# Shaping a minibinder against a BolA family regulator

The target is a BolA family transcriptional regulator from Coxiellaceae, possibly a single domain of it. Its site combines a helical face with neighbouring strands and loops.

Target sequence: MLSFQKNRVMQIRKRLTEVFHPEKLIVLDESSHHINHVNEKKGHFSISITAEVFKNKDLVDCHRMVYDALHDLIKTDIHALSIRVKAS

Starting binder, 92 residues: SLLEALTLIMSEENAKEFAALVEKVPAEDIEGLENVGLDFAKKHGAEMAETRKGRTKEELEKVAAEAEVGVEPDDPEFNLIVVVQMALRLKQ

Every structure and binding effect described here is a computational prediction, not a measurement. Each candidate is built from the best design so far, the parent sequence, and compared with it. Target residues are always marked as such, and all others are the binder's.

## Around the target's helical face

Is binding impaired by E34→F/D75→R?

Result: Yes, severely, in the prediction. E34, in helix 3, rests on target Y67 and hydrogen-bonds to target H71, while loop residue D75 forms a salt bridge with target R84. The candidate has no reliable pose. Arginine may repel target R84, but neither change is tested alone.

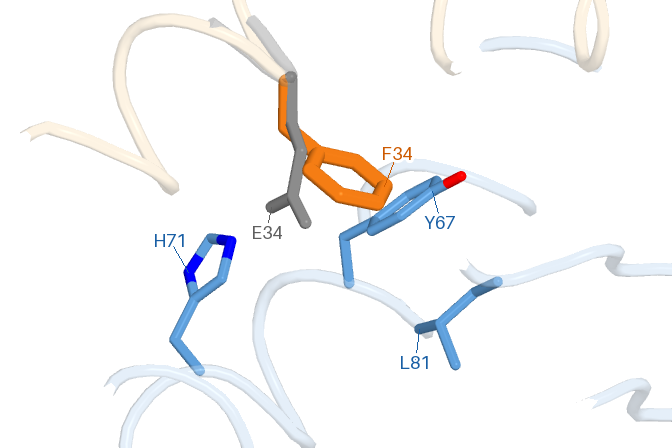
E34→F laid onto the parent's pose near target Y67 and H71, with the old side chain gray, the new one orange and target residues blue. Each close-up shows one of several predicted models, with close polar atoms joined by dashes; the discussion ignores those that don't recur across predictions.

Does binding survive E31→Q intact?

Result: Yes, and it is predicted to improve. E31, in helix 3, lies against target H71, close to the negative target D68. Glutamine keeps the histidine contact and drops the charge, probably relieving repulsion. This change is carried forward.

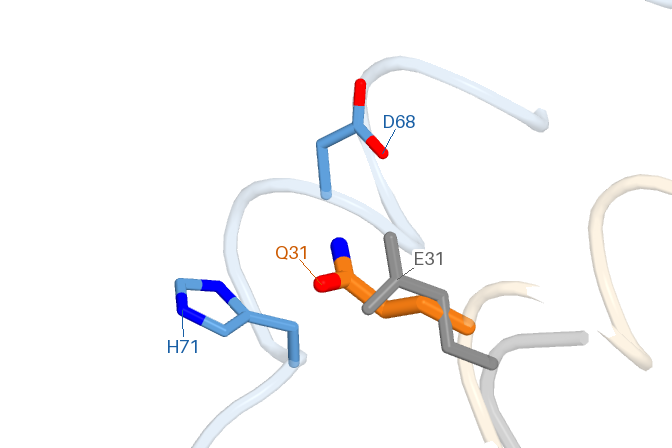
E31→Q beside target D68 and H71.

Should the A41→V/Q85→K candidate bind worse than the parent sequence?

Result: Yes, it is expected to be far worse. V41, in helix 3, meets target V60 more fully than alanine does. In helix 5, K85 still touches target A80 but loses glutamine's hydrogen bond to the backbone of target H79, a loss that may outweigh the added packing.

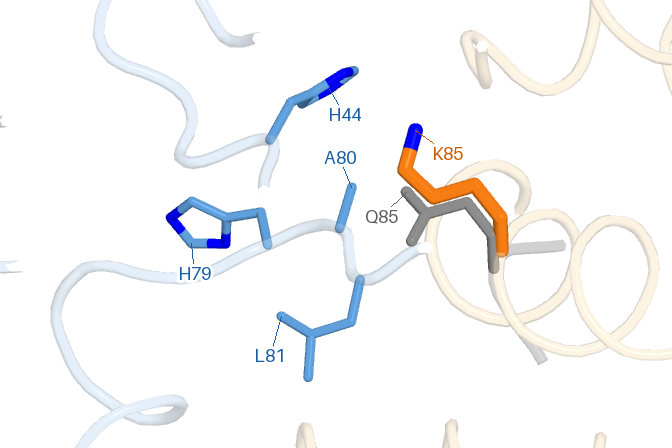
Q85→K near target H79, A80 and L81.

Would L38→I make any difference to binding?

Result: Yes, predicted binding is much weaker. L38, in helix 3, nestles among target V60, R64 and Y67, whereas the isoleucine version cannot be placed confidently. Both residues are hydrophobic, so shape probably matters: isoleucine branches closer to the backbone.

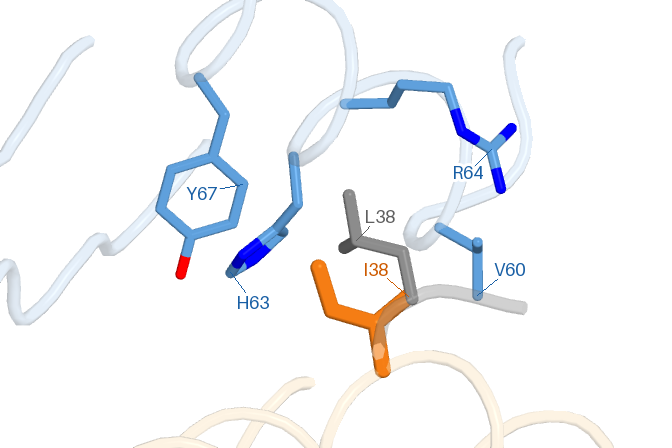
L38→I among target V60, R64 and Y67.

Is binding impaired by E34→Q/V82→T?

Result: Not at all; modelled binding is enhanced. Q34 leans on target Y67 as glutamate does, and position 82 in helix 5 makes no lasting target contact in either form. The contacts do not explain the gain. Both changes join the parent sequence.

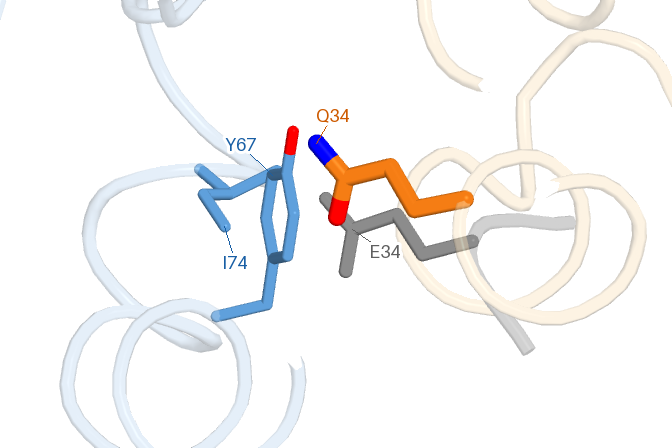
E34→Q beside target Y67 and I74.

Does binding survive V84→P intact?

Result: No, it is predicted to weaken. V84 sits against target Y67, which proline only grazes. Proline also lacks a backbone amide hydrogen and may distort helix 5.

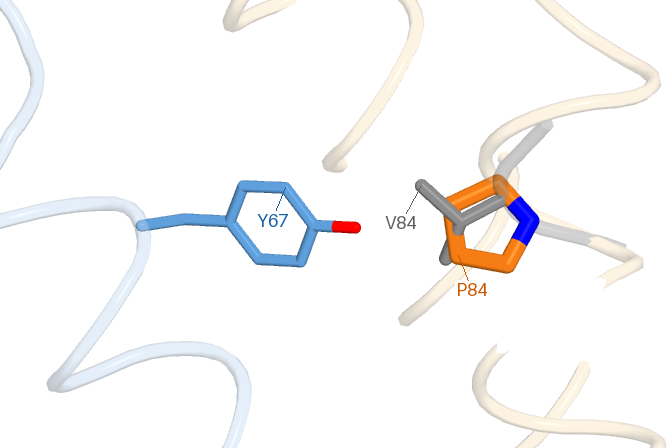
V84→P next to target Y67.

Should we expect L38→I/E68→M to bind worse than the parent sequence?

Result: Yes, the prediction is far worse. In the parent, L38 fits against the target helix, while loop residue E68 only brushes target H34, N39 and H44. The candidate finds no dependable pose, which L38→I alone could explain, given its earlier effect.

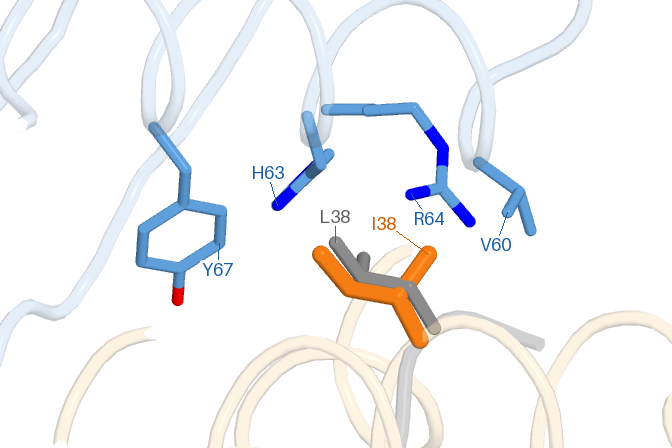
L38→I facing target V60, H63, R64 and Y67.

## The target's loops and adjoining helix

Would E68→D/L88→S alter binding?

Result: No, computed binding is essentially unchanged. D68 replaces light contacts with a backbone hydrogen bond to target H44, and S88, in helix 5, gives up leucine's faint touch on target H79. These effects may be small or may cancel. The parent sequence stays.

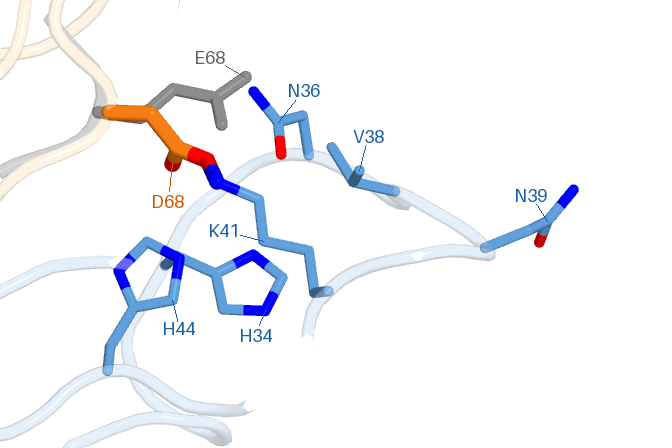
E68→D near target H34, N39 and H44.

Is binding impaired by I30→L/V84→L?

Result: Yes, predicted binding drops. In helix 3, I30 only skims target I74, while L30 presses on target I74, I78, H79 and A80. However, L84 leaves target Y67, the pose shifts, and N35 loses its hydrogen bond to target R64. The new packing seems to cost established contacts.

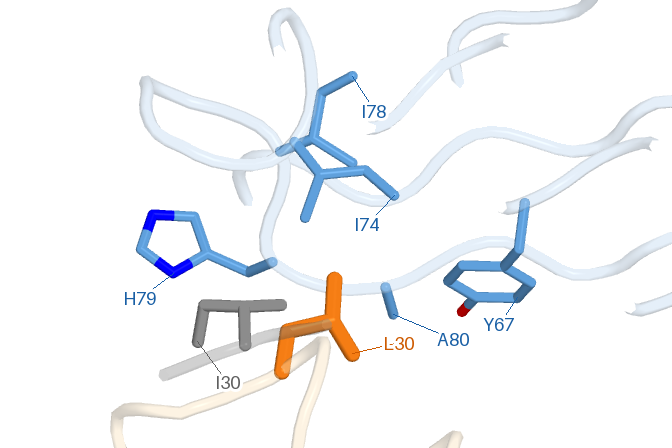
I30→L among target I74, I78, H79 and A80.

Does binding survive L38→Q/Q92→L intact?

Result: No, it weakens sharply in the model. The parent sets L38 against the target helix and its terminal Q92 against target H79; the candidate's placement is uncertain. A polar amide probably suits leucine's niche poorly, though Q92→L may contribute.

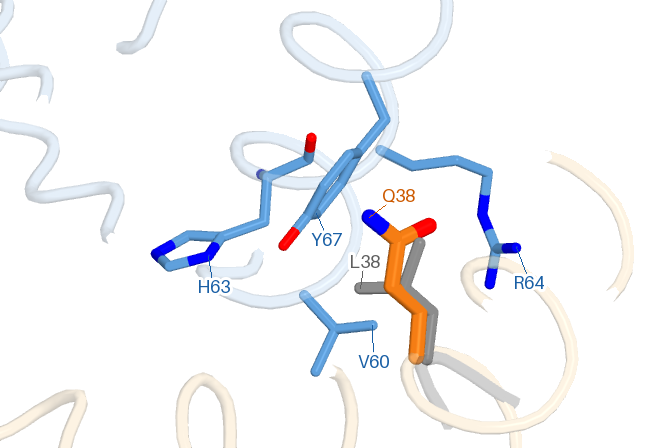
L38→Q laid onto the parent's pose near target V60, R64 and Y67.

Should L2→R/A41→V bind worse than the parent sequence?

Result: No, it is expected to bind better. Position 2, in helix 1, has no persistent target contact before or after. V41 turns a glancing touch on target V60 into hydrophobic packing, while hydrogen bonds appear from Q85 to target Y67 and from R89 to the backbone of target H79. Neither change can take sole credit, but the gain suggests that lysine was the problem in A41→V/Q85→K. Both changes are carried forward.

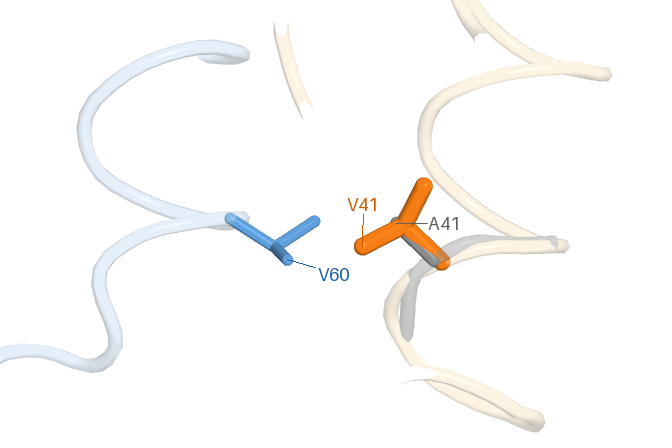
A41→V beside target V60.

## The target's strands and their surroundings

Would E77→D/Q85→F change how the binder holds the target?

Result: Yes, its predicted hold is far weaker. Loop residue E77 hydrogen-bonds to target H63 and the backbone of target V85, and the shorter aspartate keeps only the first bond. F85 covers target A80, L81 and S82 but cannot make glutamine's bonds to target Y67 and the backbone of target L81. Either loss could matter.

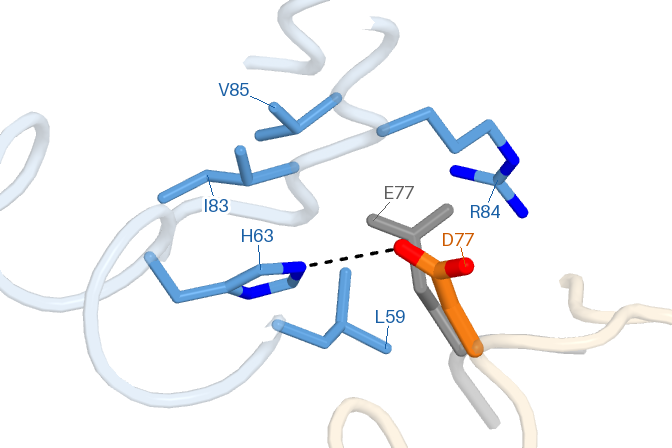
E77→D near target L59, H63, R84 and V85.

Is binding impaired by V69→F/I81→F?

Result: Yes, modelled binding suffers. Loop residue V69 contacts target A80 and S82, and phenylalanine adds target L81. In helix 5, F81 extends isoleucine's contact with target S82 to target H63, I83 and R84. Yet E77 loses its bond to the backbone of target V85, so the rings may be crowding it out.

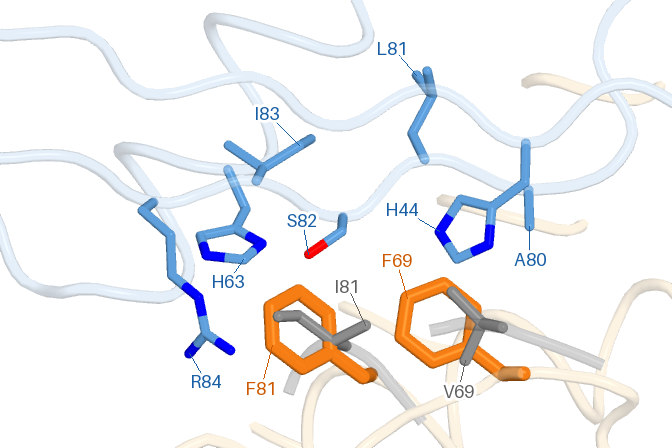
V69→F and I81→F near target H63, A80, S82 and R84.

Does binding survive V71→L/Q85→K intact?

Result: No, predicted binding falls steeply. Loop residue L71 settles onto target R84, which valine hardly reaches. K85 trades glutamine's hydrogen bonds to target Y67 and L81 for one to target S82. This second setback involving lysine suggests that glutamine fits better, though the change is never isolated.

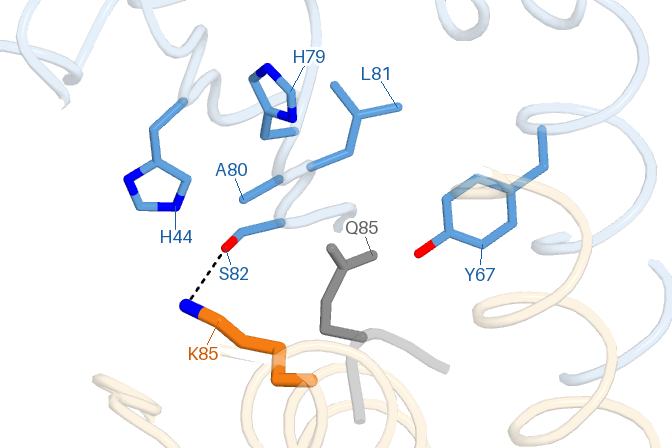
Q85→K among target Y67, L81 and S82.

Should the E68→R/I81→F candidate bind worse than its parent?

Result: Yes, it is computed to be much worse. In the current parent, E68 hydrogen-bonds to target N39 and H79, whereas arginine merely brushes target H44. F81 again spreads onto target H63, and E77 again loses its packing there. Charge reversal, crowding or both may be responsible.

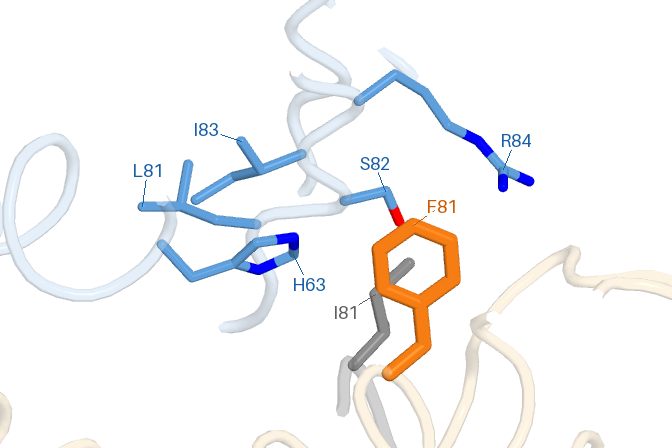
I81→F beside target H63, S82, I83 and R84.

Would V69→A/R89→G leave binding any different?

Result: Yes, far weaker in the prediction. A69 makes a backbone hydrogen bond to target S82 but lacks valine's packing on target A80 and S82. G89 gives up arginine's hold on target H79 and, being flexible, may loosen helix 5. Their shares of the loss cannot be separated.

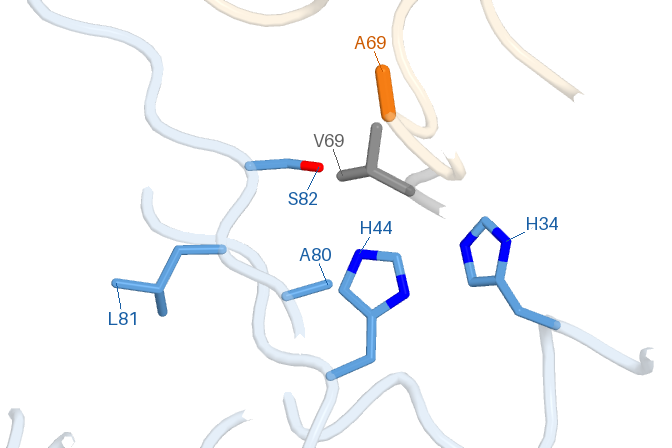
V69→A near target A80, L81 and S82.

Is binding impaired by D75→W/E77→Q?

Result: No, predicted binding is preserved. W75 replaces the salt bridge to target R84 with packing, and E72 takes over the charge pairing. Q77 keeps both of glutamate's hydrogen bonds, hinting that reach matters more than charge here. The parent sequence is retained.

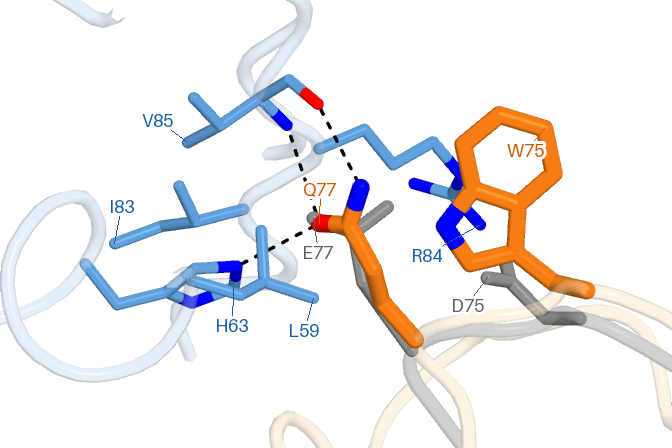
D75→W and E77→Q near target H63, R84 and V85.

Should K42→Y/R89→G bind worse than the parent sequence?

Result: Yes, it is expected to be far worse. K42, in helix 3, lies on target V60 and forms a salt bridge with target D61; tyrosine loses the bridge and scarcely meets the valine. G89 again releases target H79, so either change could account for the decline.

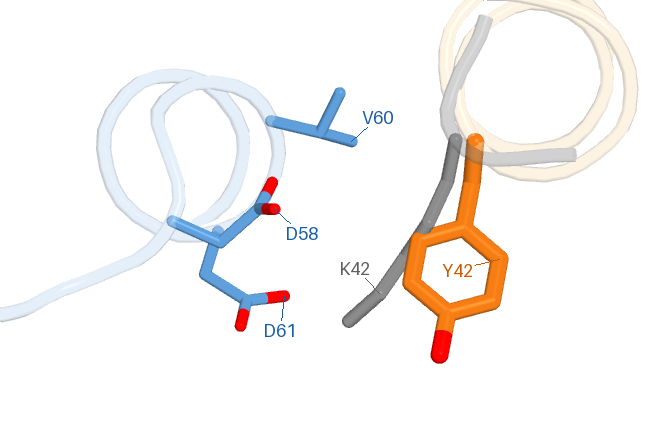
K42→Y beside target D58, V60 and D61.

## The whole interface

The best design carries L2→R/E31→Q/E34→Q/A41→V/V82→T. It is predicted to bind far better than the start, with a confidently modelled interface.

Final sequence: SRLEALTLIMSEENAKEFAALVEKVPAEDIQGLQNVGLDFVKKHGAEMAETRKGRTKEELEKVAAEAEVGVEPDDPEFNLITVVQMALRLKQ

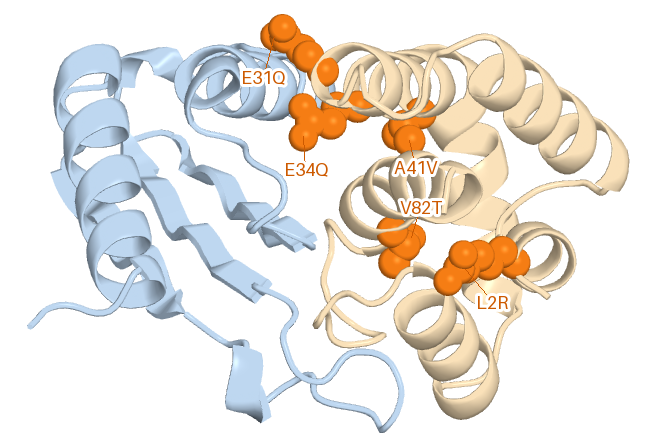
The final complex, with the target pale blue, the binder pale orange and side chains that differ from the start as orange spheres.

Against the target's helical face, the predictions favor leucine at 38 and valine at 84, alongside hydrophobic packing from V41 and L80. They prefer neutral Q31 near target D68. Q34 rests on target Y67, N35 and D39 engage target R64, and positive K42 pairs with target D61.

Along the strands and loops, where the evidence comes from paired changes, they favor medium-sized hydrophobic residues at 69 and 81. They also favor side chains that can hydrogen-bond to the target's backbone: glutamate or glutamine at 77, glutamine at 85 and arginine at 89.

The predictions argue most directly against isoleucine at 38 and proline at 84. More tentatively, they discourage lysine at 85, glycine at 89, and aromatic rings at 69, 81 or 85 that add packing at the expense of existing contacts.